# Fitting an antibody Fv to an acidic strand and helix

A surface rich in carboxylates poses a chemical problem: its charges are well solvated, and a binder that covers them has to make up for the water it displaces. The site on organic hydroperoxide resistance protein-like 2, from Staphylococcus saprophyticus subsp. saprophyticus, was such a surface. Acidic side chains lay along a helix and the nearby strands and loops, mixed with accessible backbone groups and small nonpolar patches.

Target sequence: MVKPLYETKVISNGGRDGKVFSEDNTFYQDLAVPKEMGGNGVTESNPEQLFAAGYSACFNNALMHILKSDSKGTIEPEVSVTAYLLPDKNDGGVKLAAELDVTLTDMTQEEAETYVEKAHNYCPYSKALKESIDIEIQVSVN

Starting Fv: VH: QVQLVQSGAEVKKPGASVKVSCKAFGYNQELRRIHWVRQAPGQGLEWVGWIHTLRGSTNYAQKFQGRVTMTRDTSISTAYMELSRLRSDDTAVYYCARKGTVSWALAIWGQGTMVTVSS VL: DIQMTQSPSSVSASVGDRVTIACRASESVRTNLNWYQQRPGKAPQLLIYAASKLQSGVPSRFSGSGSGTDFTLTINSLQPEDFATYYCQQSYSYPWTFGGGTKLEIK

The predicted pose of the binder on its target:
């Protein structure tokens, strides 16, 4: 029998103008529709921001793991995810798209692209998404 | 796999403008950054610039500043390049292209659009 | 602007030969150097990116090497379908610039 390594349940009340929380309330976020979409949001989060937070953290962790396994564990990557909410022509609704910006130090561009390619193949978010959305990653070395 | 399809060949007189389109096809396709590259007959390749189709930002080679305008219509997954005040040395095939997922290389190319500028 | 110089401008070779094409940048582009193949009447196709990395679907007889200012594309065991023009291109800084091309003719 295959056992999950981890499970968590997050509950939504009120959709985009409500809240999300874990069953034990150790995770909690108020949500509001952002002003760009005609809402009253100021400090509240939204589903796109939660997605970008999860993806950027997951990708960074995958990249750190790969760097550590190649004796580069002192390098600290920076990963940004830009989430786009776009019109979906297929059903008149909306769809999600993503763009990543990854910054590495102390290596060549060739090395950085190699590590980021490996991270994109290893990251659970990337694996879930790359067959369903078109993802672009900008790799920079400072 | 994204596929880029460009508008048909154009013949223009000097001083006119031309607008070339580049449409993305395939399941769940978004354009992102579209690069434009041109090639005069029998000559090499020349980078014109790019447009970020979701944000609308652009980056043009200085040679084309003031004459090139790149736009997009995200509702039909289409990018455009407009070149104004045409002259005979603008005669070229104009390609749109996208970079690879990670690489800084042009991995996917449109079929090209021939633009002929003649009196 | 970074100028890219290719040599030779053309080369004739036989099937089975090894061919090398050189590309020189006017200033360091680190490893941000790509190679494209263009067959007559067709759009360019990516062969090599980041100086040495083989694009998916490209035969292993193609290889790239170099860093900084000096780069080489090598074709081992030349095949008839390799008749084309080859371009190097730097993607280190804008404007992106291409070499003048190398036309490969098969005897």
């Amino acid at each position: 029998m295959v056992k999950p390594l981890y499970e968590t349940k997050v509950i939504s009340n009120g959709g985009r103008d409500g809240k999300v929380f874990s069953e034990d309330n150790t995770f909690y976020q108020d949500l509001a529709v952002p002003k760009e979409m005609g809402g009253n949001g100021v400090t509240e989060s939204n589903p796109e921001q939660l997605f970008a937070a999860g993806y950027s953290a997951c990708f960074n962790n995958a990249l750190m793991h790969i760097l550590k396994s190649d004796s580069k564990g002192t390098i600290e990557p920076e990963v940004s995810v830009t989430a786009y909410l776009l019109p979906d022509k297929n059903d008149g609704g909306v769809k999600l798209a993503a763009e990543l910006d990854v910054t590495l130090t102390d290596m060549t561009q060739e090395e950085a692209e190699t590590y980021v390619e490996k991270a994109h193949n290893y990251c659970p978010y990337s694996k879930a998404l790359k067959e369903s959305i078109d993802i672009e990653i900008q790799v920079s070395v400072n | 796999q994204v596929q880029l399809v460009q508008s048909g060949a154009e013949v223009k007189k000097p001083g006119a403008s031309v607008k070339v389109s580049c449409k993305a096809f395939g399941y769940n396709q978004e354009l992102r950054r579209i690069h434009w590259v041109r090639q005069a007959p029998g000559q090499g390749l020349e980078w014109v610039g790019w447009i970020h189709t979701l944000r609308g930002s652009t980056n043009y080679a200085q040679k084309f500043q003031g004459r090139v305008t790149m736009t997009r219509d995200t509702s039909i997954s289409t990018a455009y390049m407009e070149l104004s005040r045409l002259r005979s040395d603008d005669t070229a095939v104009y390609y749109c292209a996208r970079k690879g997922t990670v690489s800084w290389a042009l991995a996917i190319w449109g079929q090209g659009t021939m633009v002929t500028v003649s009196s | 602007d970074i100028q890219m110089t290719q040599s030779p401008s053309s080369v004739s070779a036989s099937v089975g030969d090894r061919v090398t094409i050189a590309c020189r940048a006017s200033e360091s582009v680190r490893t941000n150097l790509n190679w494209y193949q263009q067959r007559p009447g067709k759009a360019p196709q990516l062969l090599i990116y980041a100086a040495s990395k083989l694009q998916s679907g490209v035969p292993s007889r193609f290889s790239g090497s170099g860093s900084g200012t000096d780069f080489t594309l090598t074709i081992n065991s030349l095949q008839p379908e390799d008749f084309a023009t080859y371009y190097c291109q730097q993607s280190y800084s804008y404007p992106w610039t291409f070499g003048g091309g190398t036309k490969l003719e098969i005897k």

All structures and binding changes here were predicted by computation, and none was measured. A script chose the substitutions, and each design was built on the running best and compared with it. Numbering is sequential along each chain and follows no antibody scheme. Binder residues are marked VH or VL.

## 1. VL K53Y

As a variant of the starting Fv, VL K53Y was predicted to be a far weaker binder. The lysine, in CDR-L2, had rested against target E110 and hydrogen-bonded to target T114, both on the helix. The tyrosine design could not be placed reliably, so its contacts were unknown. A flexible cation plausibly suited this glutamate-rich helix better than a bulky neutral ring. The starting Fv remained the running best.

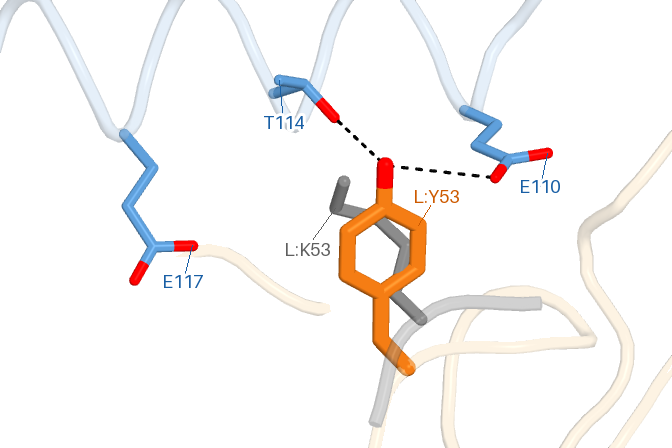
VL K53Y with target E110, T114 and E117, showing the old side chain in gray, the new one in orange and the target's residues in blue. These views use one predicted model apiece and draw its polar contacts as dashes; the text follows the consensus of the predictions, so the two can differ.

## 2. VH N28G and VL V29I

Together, VH N28G and VL V29I left predicted affinity about the same. In CDR-H1, the asparagine had hydrogen-bonded to the backbone of target S132, whereas glycine only grazed target D134. VL position 29, in CDR-L1, made no lasting target contact with either side chain.

Neighbouring VH Y27 gained a hydrogen bond to the backbone of target K130 and settled against target E131 and S132. Meanwhile, VH R55 lost its salt bridge to target E99, and hydrogen bonds disappeared from VH S77 to target K89 and from VL S52 to target E110. The gains and losses may have cancelled. Neither substitution was carried forward.

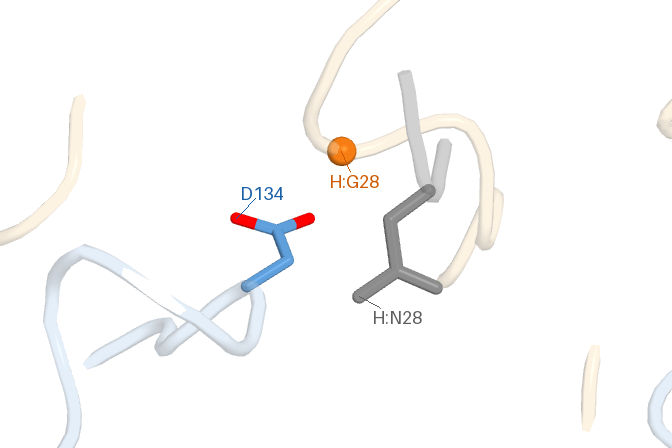
VH N28G with target D134, the old binder superimposed on the new pose.

## 3. VH W104P

The VH W104P variant's modelled grip on the target was far looser than before. This CDR-H3 tryptophan had lain against target Q138 and hydrogen-bonded to the backbone of target V139. No dependable arrangement emerged with proline, which has no hydrogen-bond donor and restricts the backbone, and so may have distorted the loop. The running best was unchanged.

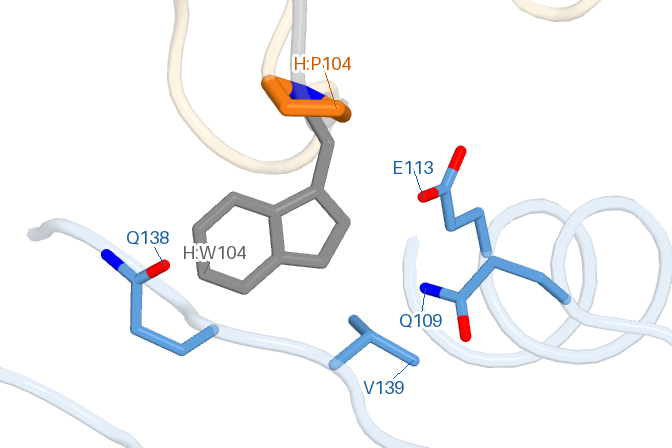
VH W104P with target Q109, E113, Q138 and V139.

## 4. VH W104Q

With VH W104Q, binding to the target was expected to be better. Glutamine gave up the tryptophan's contact with target Q138 and its bond to the V139 backbone. It instead hydrogen-bonded to the backbone of target I137 and packed against V139.

Elsewhere, VH E30 gained a backbone hydrogen bond to target D134, VH R32 packed against that aspartate, and VL R30 bonded to the backbone of target V141. The salt bridge from VH R55 to target E99 was lost. A large ring was evidently unnecessary: a slimmer, flexible side chain with a donor, which proline could not offer, seemed to suit the strand. This design became the running best.

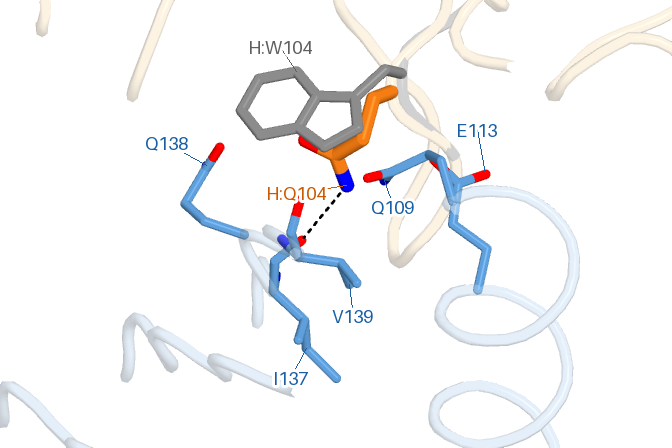
VH W104Q with target Q109, E113, I137, Q138 and V139.

## 5. VH L54I and VH Q104R

Here VH L54I with VH Q104R lowered predicted binding. The CDR-H2 leucine had covered target Y84 and L86, while the glutamine had held target I137 and V139. The new complex was too uncertain to interpret. Arginine might have been too long for the glutamine's place, or isoleucine's branching might have altered the packing, and this pair could not separate the two. Both were set aside.

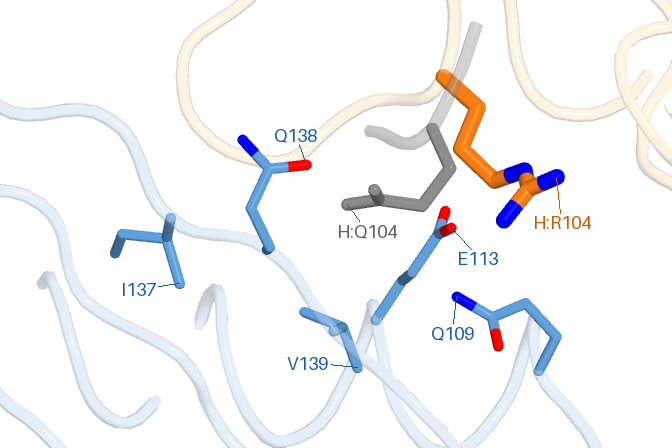
VH Q104R with target Q109, E113, I137, Q138 and V139.

## 6. VH V102T

For the VH V102T variant, the computed strength of binding shrank sharply. This CDR-H3 valine had sat between helix and strand, against target E113, V116 and I137. The threonine design yielded no trustworthy structure of the complex. Threonine has nearly the same shape but swaps a methyl for a hydroxyl, so the likely cost was burying a polar group against nonpolar side chains. Valine stayed.

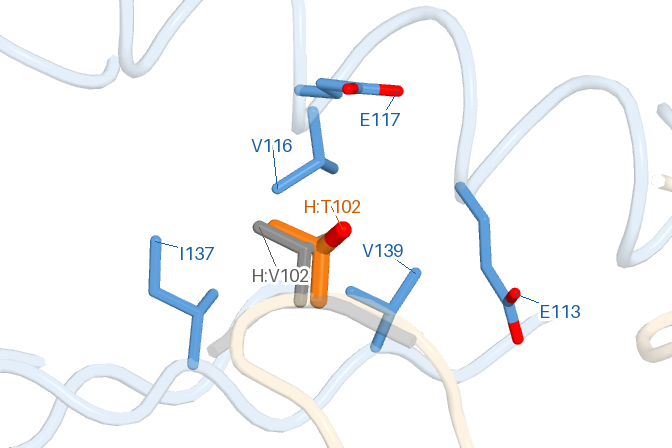
VH V102T with target E113, V116, E117, I137 and V139.

## 7. VH N28G and VL T31S

As a variant of the running best, VH N28G with VL T31S was predicted to be about equally effective. The asparagine by now only brushed the target loop from E131 to D134, and glycine did much the same. The CDR-L1 threonine had packed against target T108 and hydrogen-bonded to the backbone of Q109 and E110, all of which serine merely skimmed.

VH Y27 gained a bond to the backbone of target K130 and contact with I133. VH E30 picked up target A97 but lost its contact with L86, its salt bridge with K95 and its backbone bond to D134. The exchange brought no apparent net benefit, and the pair was not kept.

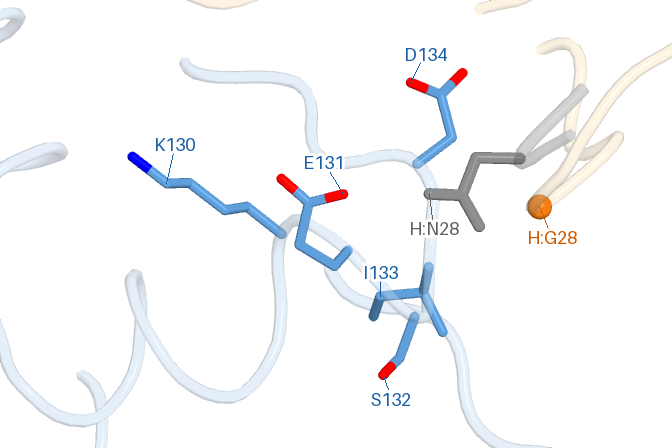
VH N28G with the target stretch from K130 to D134.

## 8. VH T101S and VL T31S

The VH T101S and VL T31S substitutions severely compromised predicted affinity. VH T101, in CDR-H3, had paired backbone to backbone with target I137 and packed against it, while VL T31 had engaged the start of the target helix. Where the serines would sit could not be established.

Each substitution removed only a methyl group. Since VL T31S had been tolerated in design 7, suspicion fell on VH T101S, where the lost branch may have supported the strand pairing, although this substitution was never tested alone. Both threonines were retained.

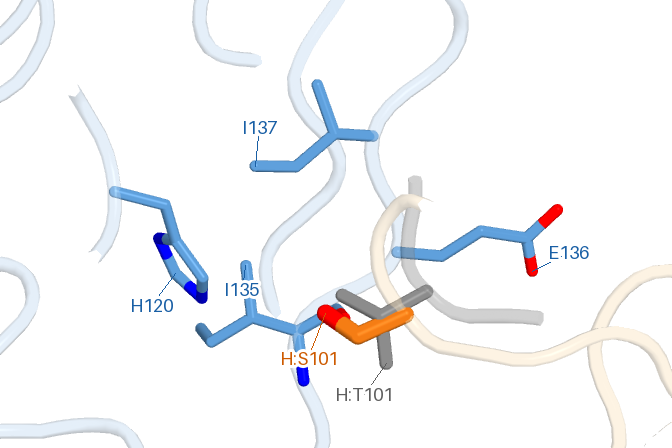
VH T101S with target H120, I135, E136 and I137.

## 9. VH V102L

The VH V102L variant's predicted grip was much looser than that of the running best. Valine had fitted against target E113, V116 and I137, and no convincing fit was found with leucine. Leucine is also nonpolar, but it is longer and branches farther from the backbone. Taken with the threonine result, this suggested that the position depended on both compact shape and nonpolar character. The substitution was discarded.

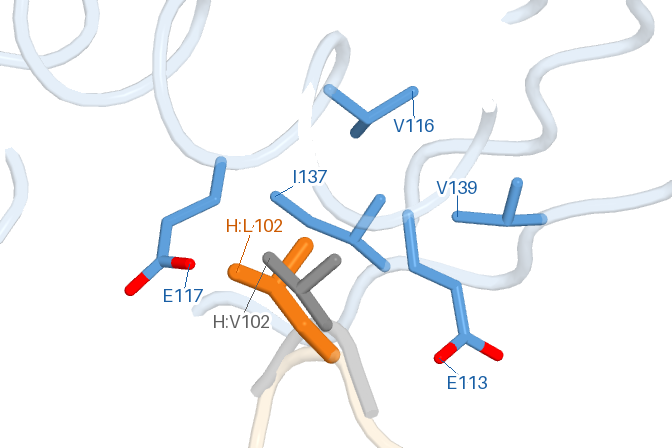
VH V102L with target E113, V116, E117, I137 and V139.

## 10. VH Q104R and VL T31S

With VH Q104R and VL T31S, binding was expected to be far poorer. The glutamine had bonded to the target backbone at I137, and the threonine at Q109 and E110. The replacements' contacts could not be read with any certainty. Both designs containing VH Q104R had now fallen behind, hinting that added positive charge could not replace a good fit even on an acidic site, though neither isolated the arginine. The running best stood.

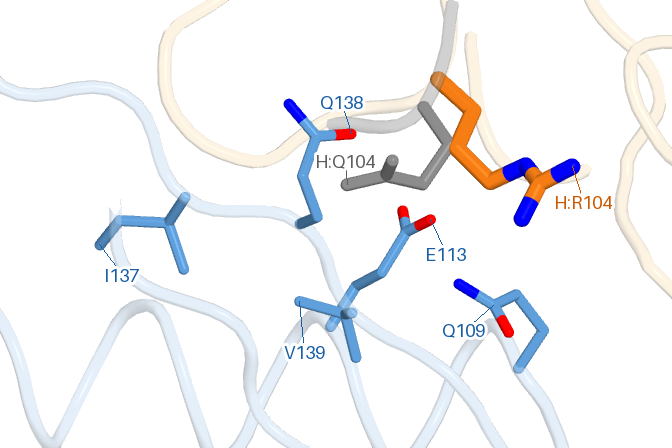
VH Q104R with target Q109, E113 and I137 to V139.

## 11. VH R32H and VH L54I

Here VH R32H with VH L54I raised predicted binding. The CDR-H1 arginine had hydrogen-bonded to the backbone of target A98 and D134, formed a salt bridge with D134, and packed against D134 and E136. Histidine kept only the packing against E136. Isoleucine covered target Y84 and L86 as leucine had, and VH N28 gained contact with target I133.

These contacts did not explain the improvement, and neither substitution could be credited alone. The result did show that VH I54 could be accommodated, making VH Q104R the likelier problem in design 5. Both substitutions joined VH W104Q in the running best.

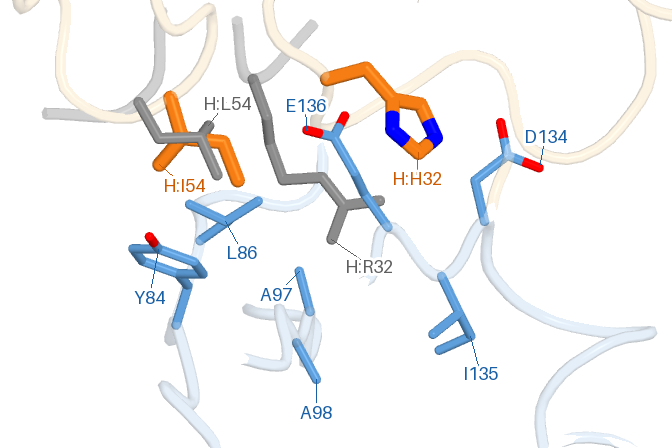
VH R32H and VH L54I with target Y84, L86, A97, A98, D134, I135 and E136.

## 12. VH N28Y

For the VH N28Y variant, the modelled strength of binding persisted at about the same level. Asparagine had packed only against target I133. Tyrosine spread along target E131 to D134 and hydrogen-bonded to the backbone of E131 and S132.

VH E30 also gained a salt bridge with target K89, and VH L31 met target D134 and E136, but VH R33 lost its salt bridge with target E99. That loss, or the cost of stripping water from a polar loop, may have offset the broader contact. Tyrosine was not adopted.

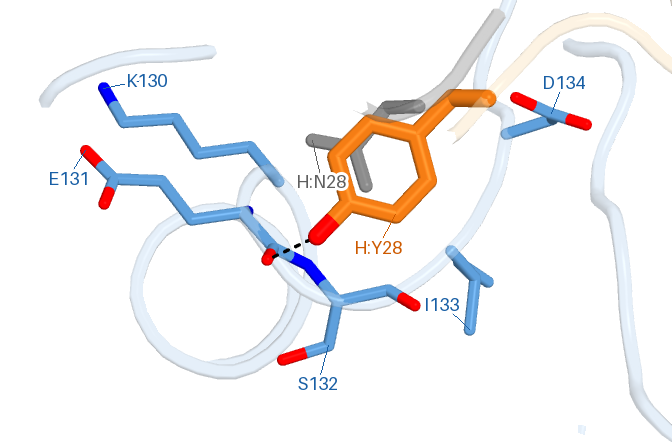
VH N28Y with target K130, E131, S132, I133 and D134.

## 13. VH N28G

As a variant of the running best, VH N28G was predicted to be a slightly stronger binder. The asparagine's packing against target I133 gave way to glancing contact with I133 and D134, and nothing changed elsewhere. The contacts offered no reason for the gain, though glycine may have eased the loop's conformation. So small an effect could have been masked in designs 2 and 7, which had other backgrounds and an accompanying substitution. This design became the running best.

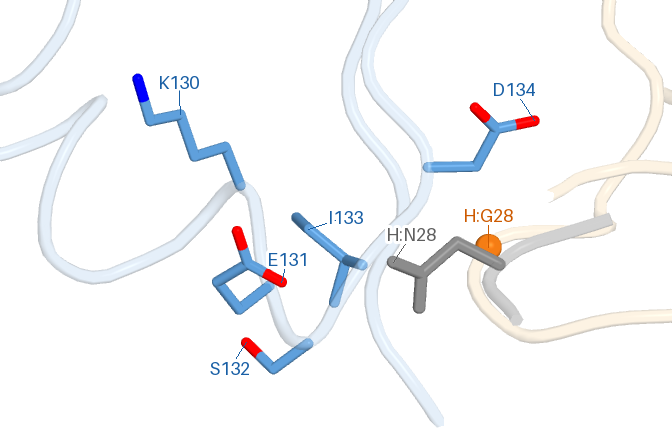
VH N28G with target K130, E131, S132, I133 and D134.

## 14. VL R30F

The VL R30F substitution compromised predicted affinity. The CDR-L1 arginine had hydrogen-bonded to the backbone of target V141. Phenylalanine, whose side chain has no donor, found no stable contact.

VH Q104 also lost its bond to the backbone of target I137, VH V102 its contact with target E117, and VH S75 its backbone bond to target K89. New packing of VH E30 against target L86 and D134, and a hydrogen bond from VH H52 to target Y84, apparently did not compensate. Arginine was retained.

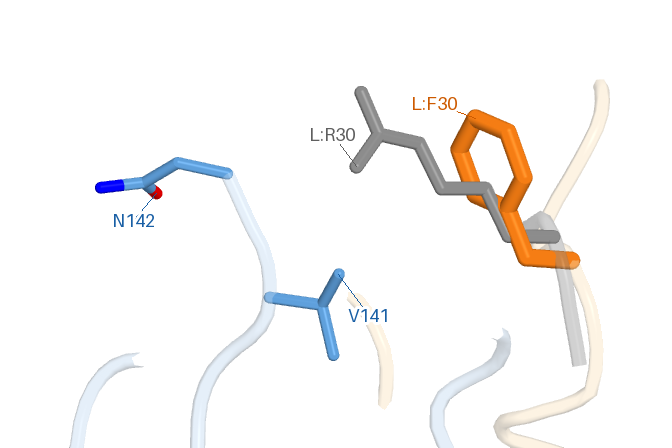
VL R30F with target V141 and N142.

## The resulting Fv

The overall best was design 13, carrying VH N28G, R32H, L54I and W104Q with an unchanged VL. It was predicted to bind far better than the starting Fv, with moderate confidence in the modelled interface.

Final Fv: VH: QVQLVQSGAEVKKPGASVKVSCKAFGYGQELHRIHWVRQAPGQGLEWVGWIHTIRGSTNYAQKFQGRVTMTRDTSISTAYMELSRLRSDDTAVYYCARKGTVSQALAIWGQGTMVTVSS VL: DIQMTQSPSSVSASVGDRVTIACRASESVRTNLNWYQQRPGKAPQLLIYAASKLQSGVPSRFSGSGSGTDFTLTINSLQPEDFATYYCQQSYSYPWTFGGGTKLEIK

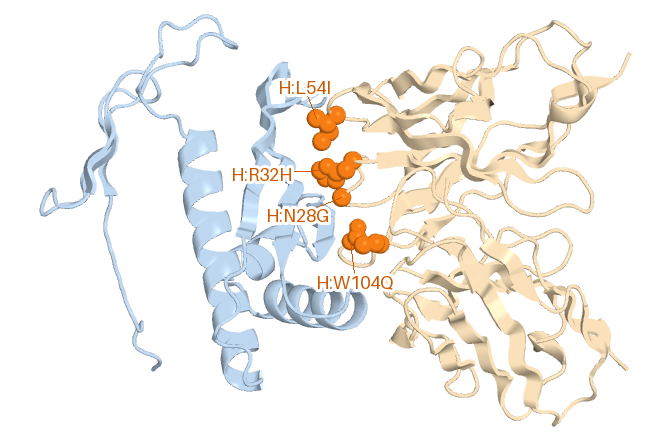
The whole final complex, with the target in pale blue, the binder in pale orange and side chains that differ from the start as orange spheres.

## What this target wanted from a binder

The predictions favored a closely fitted CDR-H3 around target I137. That meant a compact, nonpolar valine at VH 102, a glutamine at VH 104 to bond with the strand backbone, and probably a branched threonine at VH 101.

Around this core, they favored lysine at VL 53 beside target E110, T114 and E117, and arginine at VL 30 to reach the backbone of target V141. The best model also kept an aliphatic side chain at VH 54 over target Y84 and L86, with isoleucine there favored jointly with histidine at VH 32. Salt bridges from VH R33 to target E99 and from VH R98 to target D134 were present but never probed by substitution. VH 28 was permissive, with a slight preference for glycine.

The predictions argued against aromatic replacements for VL R30 and K53, added polarity or length at VH 102, and proline or, probably, arginine at VH 104. They favored preserving the shape and backbone hydrogen bonds of the core over adding contact at the rim.